Biochemist: This site on thioredoxin offers a tryptophan, hydrophobic patches and exposed loop backbone, with charges nearby. How does a nanobody cover the greasy parts while satisfying the polar ones?

The target is: MLLKTQSMPIEIVKIHSAEEFKQLKSDYSEKILIIDFWAVWCSPCMMFAPVFEKLQKELYKEFIFVKVNVDEVGAIAQEYRITGIPTTLFIKNDKVIHKVVGAVNEDHLRRVLEKLRSFT

The starting binder, numbered sequentially rather than by antibody convention, is: QVQLQESGGGLVAAGGSLRLSCAASGNISGLPLGGWYRQAPGKERELVASILGKGLTDYADSVKGRFTISRDNAKNTVYLAMASLKPEDTAVYYCAAGSPKADFITMVNEDSYDYWGQGTQVTVSS

Structural biologist: Every structure and outcome here is computed, without lab measurement. Initially, binder Pro32 in CDR1, Leu52 in CDR2 and Ile105 in CDR3 gather around target Trp41, while CDR3 pairs backbones with target Thr83, Ile85 and Ala103.

Biochemist: So if I introduce Phe104Arg + Ile105Gln, does binding go down?

Structural biologist: Yes, predicted binding drops. Binder Phe104 covers target Ile85, Val101 and Gly102, whereas arginine hydrogen-bonds to target Ala103. The pose shifts and Gln105 takes over that patch, abandoning isoleucine's Trp41 contact and backbone pairing. Polar replacements probably suit this greasy surface poorly.

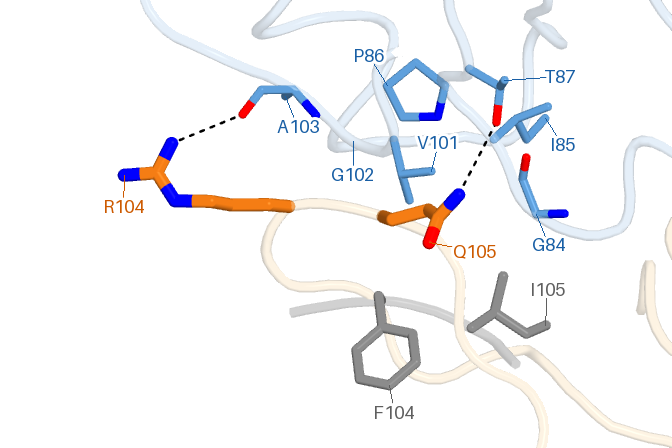
Phe104Arg + Ile105Gln near target Ile85 and Val101 (blue), with old side chains (gray) overlaid on the new pose and its side chains (orange). Dashes in these pictures mark polar contacts in a single prediction; the text goes by what most predictions agree on, which may be fewer bonds.

Biochemist: Could Gly55Ala + Phe104Tyr boost affinity?

Structural biologist: No, predicted binding stays about level, so the start remains the current lead. Tyr104 keeps phenylalanine's contacts and adds target Gly84. Binder Ala55 gains a backbone hydrogen bond to target Gln78 while binder Thr57 loses one, perhaps an even trade.

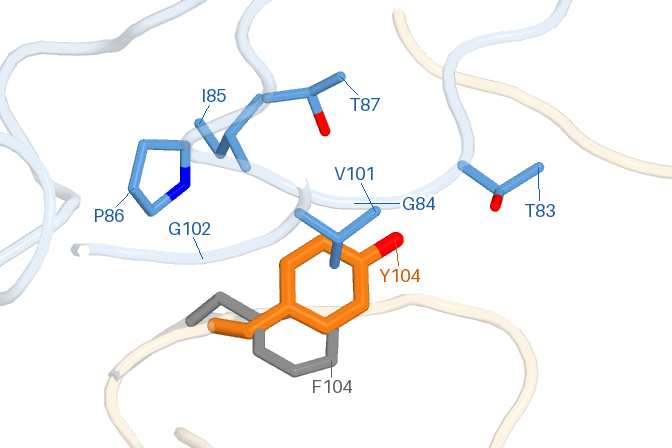
Phe104Tyr beside target Gly84, Ile85 and Val101.

Biochemist: Could Leu52Thr + Thr57Ala + Phe104Leu give a tighter hold?

Structural biologist: No, a far looser predicted hold, with no reliable placement. The mutations shrink the side chains covering target Trp41 and Ile85 and remove a hydroxyl near target Gln78. Any could be responsible.

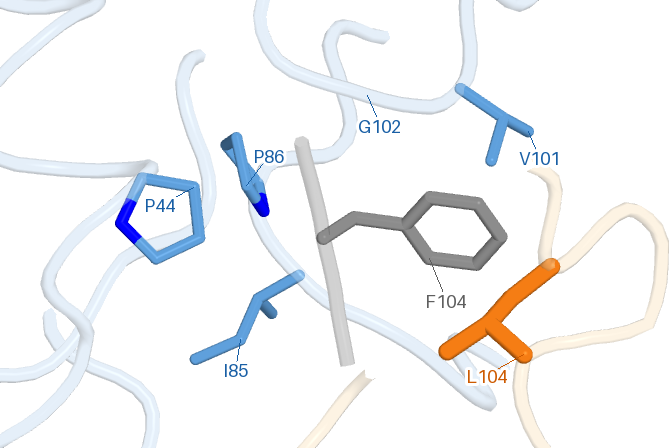
Phe104Leu overlaid on the earlier pose, near target Ile85 and Val101.

Biochemist: If I introduce Leu52Pro + Gly55Ala, does binding go down?

Structural biologist: Yes, predicted binding plunges, and the pose is uncertain. Ala55 is tolerated alongside Tyr104, so suspicion falls on proline, which replaces a leucine touching target Trp41 and may distort CDR2.

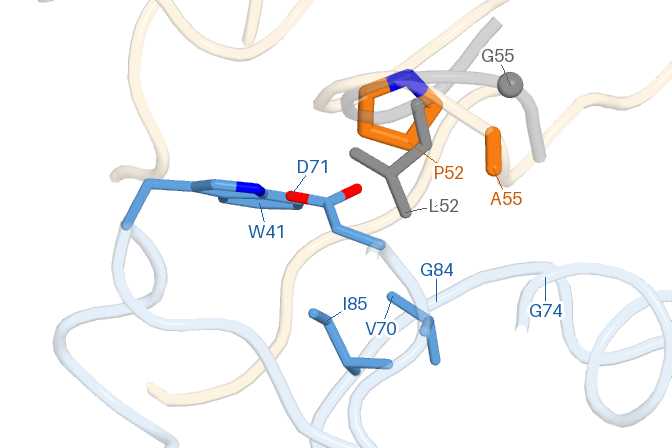
Leu52Pro + Gly55Ala near target Trp41 and Asp71.

Biochemist: Could Leu52Thr + Ala102Tyr boost affinity?

Structural biologist: No, predicted affinity falls sharply, without a dependable pose. Threonine may cover target Trp41 poorly, or tyrosine may crowd a spot where alanine only grazes target Pro44.

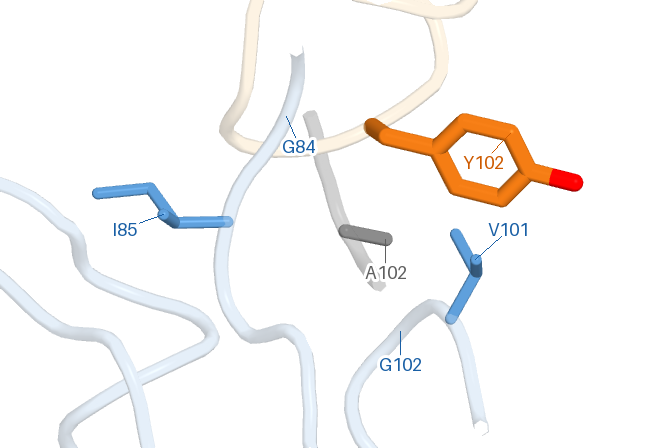
Ala102Tyr overlaid on the earlier pose, near target Ile85 and Val101.

Biochemist: Could Phe104Trp + Met107His tighten the hold?

Structural biologist: No, the modelled hold is much looser, and the new contacts are unclear. Tryptophan may be too large for phenylalanine's patch, and histidine may fit target Thr83 less well than flexible methionine.

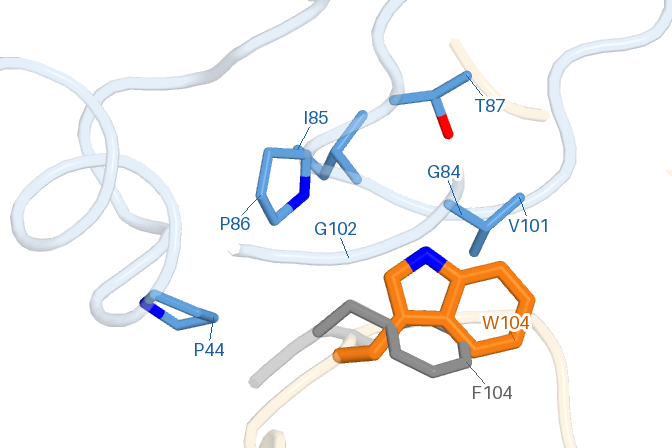
Phe104Trp beside target Ile85, Pro86 and Val101.

Biochemist: With Gly53Glu + Pro100Arg, does binding go down?

Structural biologist: Yes, steeply, and the prediction finds no convincing arrangement. Both original residues skim target Trp41. Glutamate could repel nearby target Asp71, while arginine brings bulk and charge toward target Pro44.

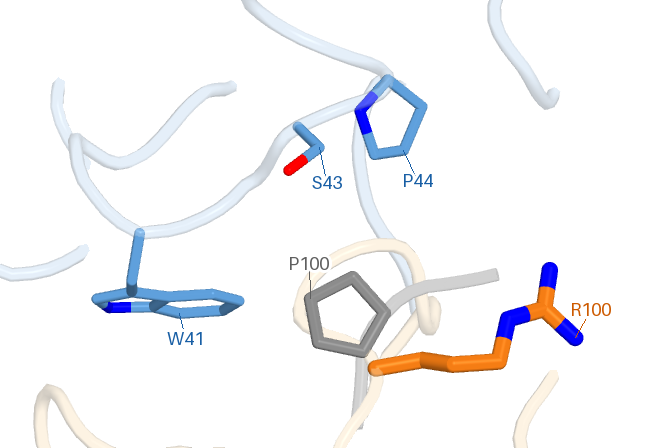
Pro100Arg overlaid on the earlier pose, near target Trp41 and Pro44.

Biochemist: Could Gly55Leu + Pro100Met + Phe104Tyr boost affinity?

Structural biologist: Yes, predicted affinity rises, making this the current lead. Two marginal positions now engage: Leu55 lies against target Asp71, Glu72 and Gly74, and Met100 against target Trp41, Cys42 and Pro44. Tyr104 again adds target Gly84. Since the earlier tyrosine candidate is level, the added aliphatic packing plausibly helps, though no mutation is isolated.

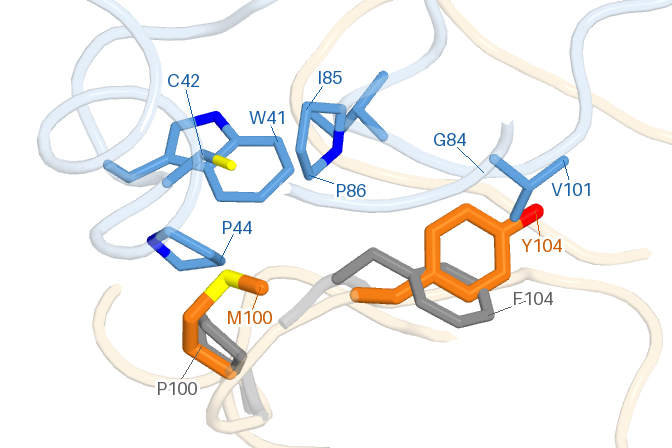
Pro100Met + Phe104Tyr near target Trp41, Pro44 and Ile85.

Biochemist: Could Lys101Asp + Thr106Asn give that lead a tighter hold?

Structural biologist: No, a far looser one is predicted, with no trustworthy pose. Aspartate reverses a charge near target Pro44, and asparagine may not reproduce threonine's hydrogen bond to the target Thr83 backbone.

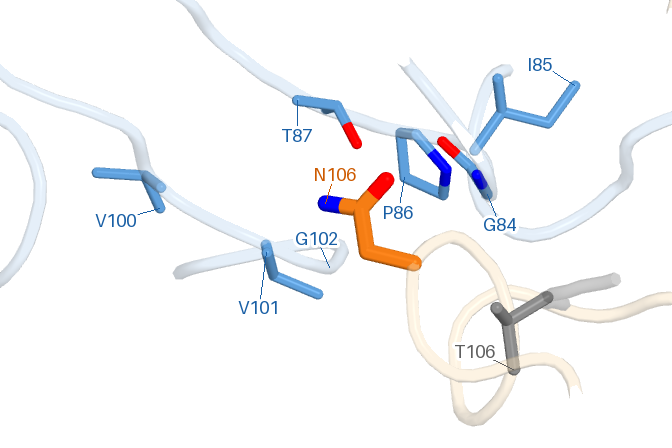
Thr106Asn overlaid on the earlier pose, near target Gly84 and Ile85.

Biochemist: If I introduce Leu55Phe + Leu56Ile, does binding go down?

Structural biologist: Yes, predicted binding drops heavily. Phe55 loses target Glu72 but gains a backbone hydrogen bond to Gln78. Ile56 trades target Ala77 for Val70 and Thr83. Shape may matter, but these exchanges hardly explain such a loss.

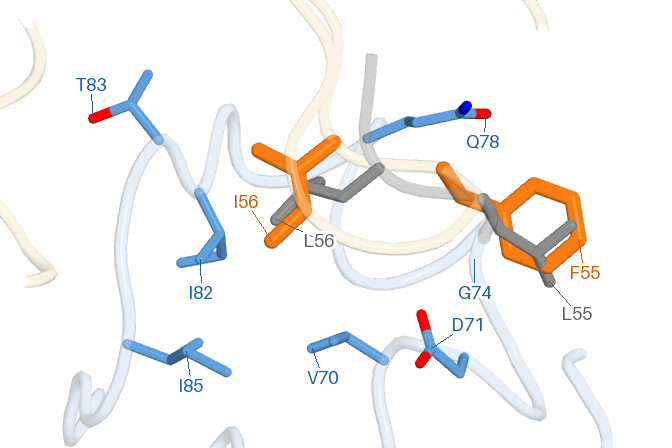
Leu55Phe + Leu56Ile near target Asp71, Gln78 and Ile82.

Biochemist: Could Gly53Asn + Lys101Met + Val108Leu boost affinity?

Structural biologist: No, computed affinity is much lower, and placement is unresolved. Asparagine may crowd target Trp41, or leucine may upset valine's fit against target Thr83. Methionine's share is unknown.

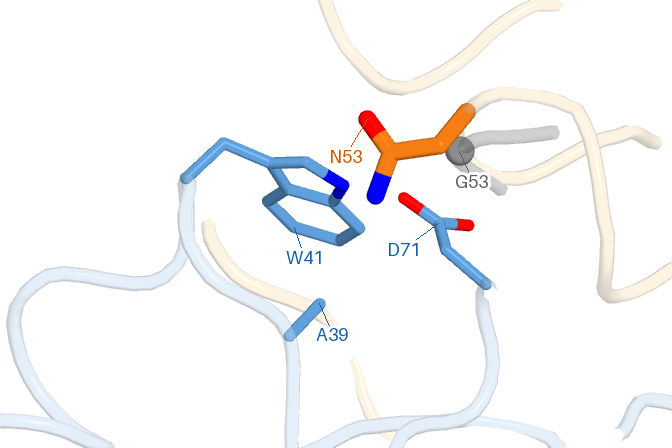
Gly53Asn overlaid on the earlier pose, near target Trp41 and Asp71.

Biochemist: Could Leu52Ile + Gly53Asp tighten the hold?

Structural biologist: No, the predicted hold loosens greatly, leaving no credible pose. Isoleucine moves the branch point beside target Trp41, and aspartate puts an acid near target Asp71. Either could hurt.

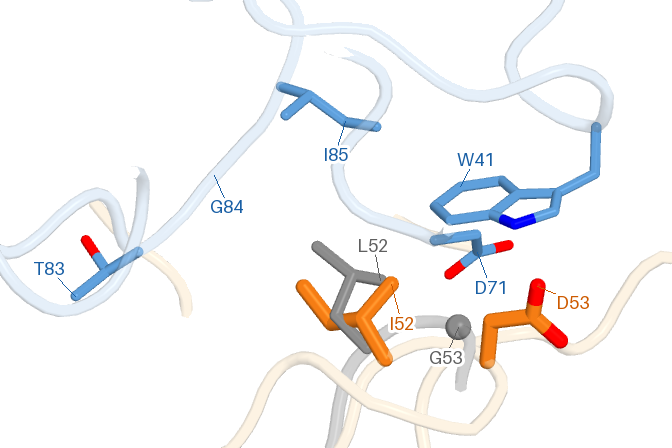
Leu52Ile + Gly53Asp overlaid on the earlier pose, near target Trp41 and Asp71.

Biochemist: With Gly53Ala + Lys54Glu, does binding go down?

Structural biologist: Yes, modelled binding falls a long way, with the geometry uncertain. Binder Lys54 rests against target Asp71 and hydrogen-bonds to it through its backbone, so glutamate could be repelled. Even alanine may be too much at binder position 53.

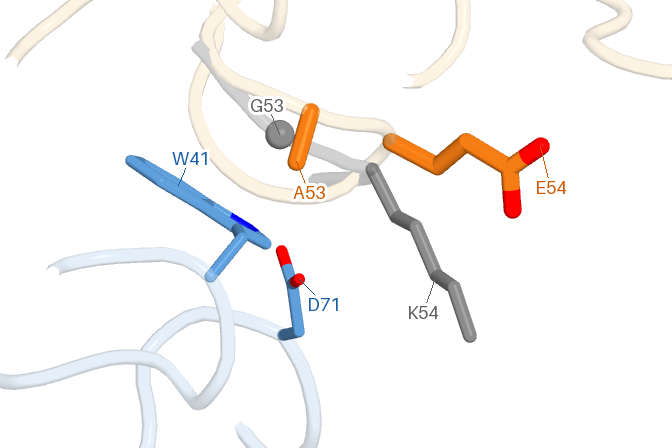
Gly53Ala + Lys54Glu overlaid on the earlier pose, near target Trp41 and Asp71.

Biochemist: Could Gly53Leu + Leu56Arg boost affinity?

Structural biologist: No, a large loss is expected, again without a settled pose. Leucine fills glycine's place beside target Trp41, while arginine brings charge where binder Leu56 meets nonpolar target Ala77 and Ile82. Both could fit badly.

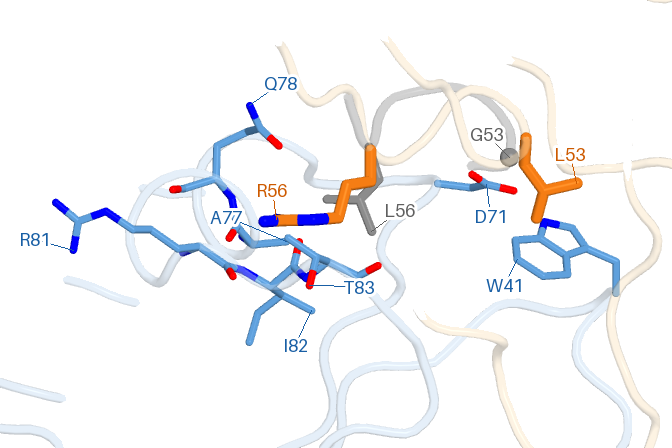
Gly53Leu + Leu56Arg overlaid on the earlier pose, near target Trp41 and Ile82.

Biochemist: Could Leu55Gln + Thr57Asp + Ala102Ser give a tighter hold?

Structural biologist: No, a much looser predicted hold. Gln55 hydrogen-bonds to target Asp71, Gly74 and Gln78 but sheds leucine's packing on Asp71 and Glu72. Asp57 bonds to target Gln78 by side chain instead of backbone, and Ser102 stays peripheral. The polar bonds may not repay the cost of displacing water.

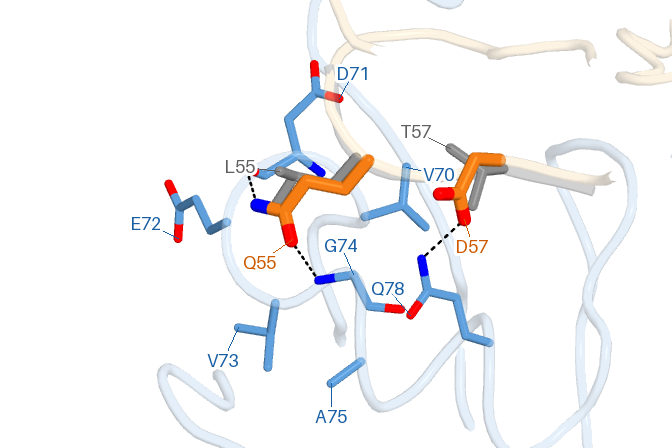
Leu55Gln + Thr57Asp near target Asp71, Gly74 and Gln78.

Biochemist: If I introduce Pro32His + Asn109Asp, does binding go down?

Structural biologist: No, predicted binding goes up, and this becomes the current lead. His32 meets target Trp41 as proline does, perhaps benefiting from its aromatic ring. Neither residue at binder position 109 makes lasting contact, and binder Lys64 now approaches the like-charged target Arg81. The contacts leave the gain unexplained.

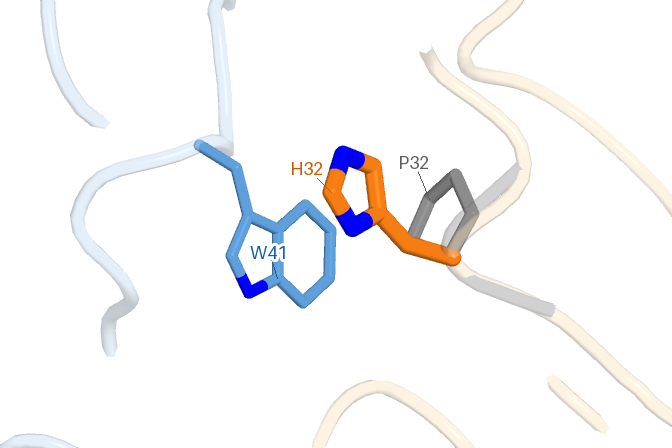
Pro32His beside target Trp41.

Biochemist: Could Ala102Gly + Thr106Ser boost affinity?

Structural biologist: Yes, predicted affinity improves, and both are kept. Binder position 102 still brushes target Pro44, while Ser106 gives up threonine's bond to target Thr83. Binder Tyr104 gains target Pro86, and Met100 leaves target Trp41. Smaller residues may let CDR3 settle differently.

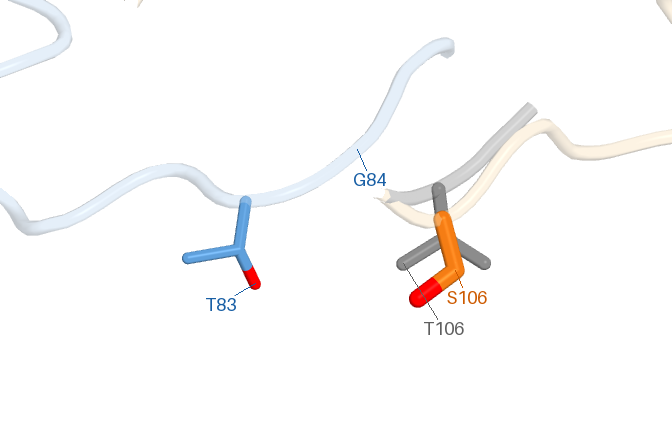
Thr106Ser beside target Thr83 and Gly84.

Biochemist: Which candidate is best overall?

Structural biologist: That one, predicted to bind far better than the start. It carries Pro32His + Gly55Leu + Pro100Met + Ala102Gly + Phe104Tyr + Thr106Ser + Asn109Asp.

Its sequence is: QVQLQESGGGLVAAGGSLRLSCAASGNISGLHLGGWYRQAPGKERELVASILGKLLTDYADSVKGRFTISRDNAKNTVYLAMASLKPEDTAVYYCAAGSMKGDYISMVDEDSYDYWGQGTQVTVSS

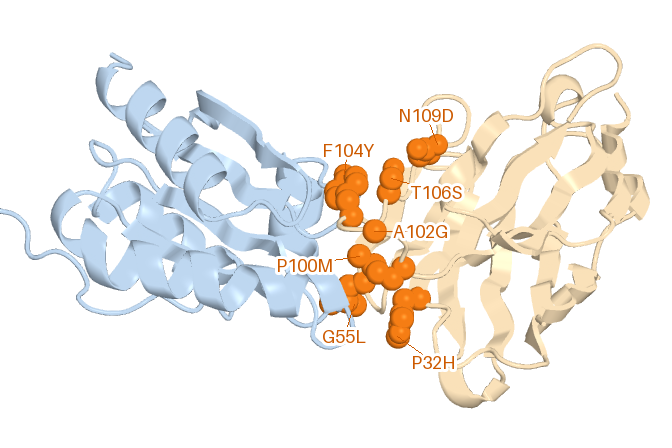
The final complex, with target pale blue, binder pale orange and mutated side chains as orange spheres.

Biochemist: So what does this target want?

Structural biologist: The predictions favor backbone pairing from binder Asp103, Ile105 and Met107 to target Ala103, Ile85 and Thr83, with tyrosine or phenylalanine at binder position 104 covering target Ile85 and Val101. Binder His32 and Leu52 flank target Trp41, and Met100 reaches target Pro44. In CDR2, they favor Lys54 by target Asp71, leucines at 55 and 56 for packing, and Thr57 bonding to target Gln78. Small residues suit binder positions 102 and 106 together.

They disfavor replacing binder Leu52 or Gly53, placing acids near target Asp71, and trading hydrophobic packing for polar groups. Every candidate combines mutations, so each preference remains an inference.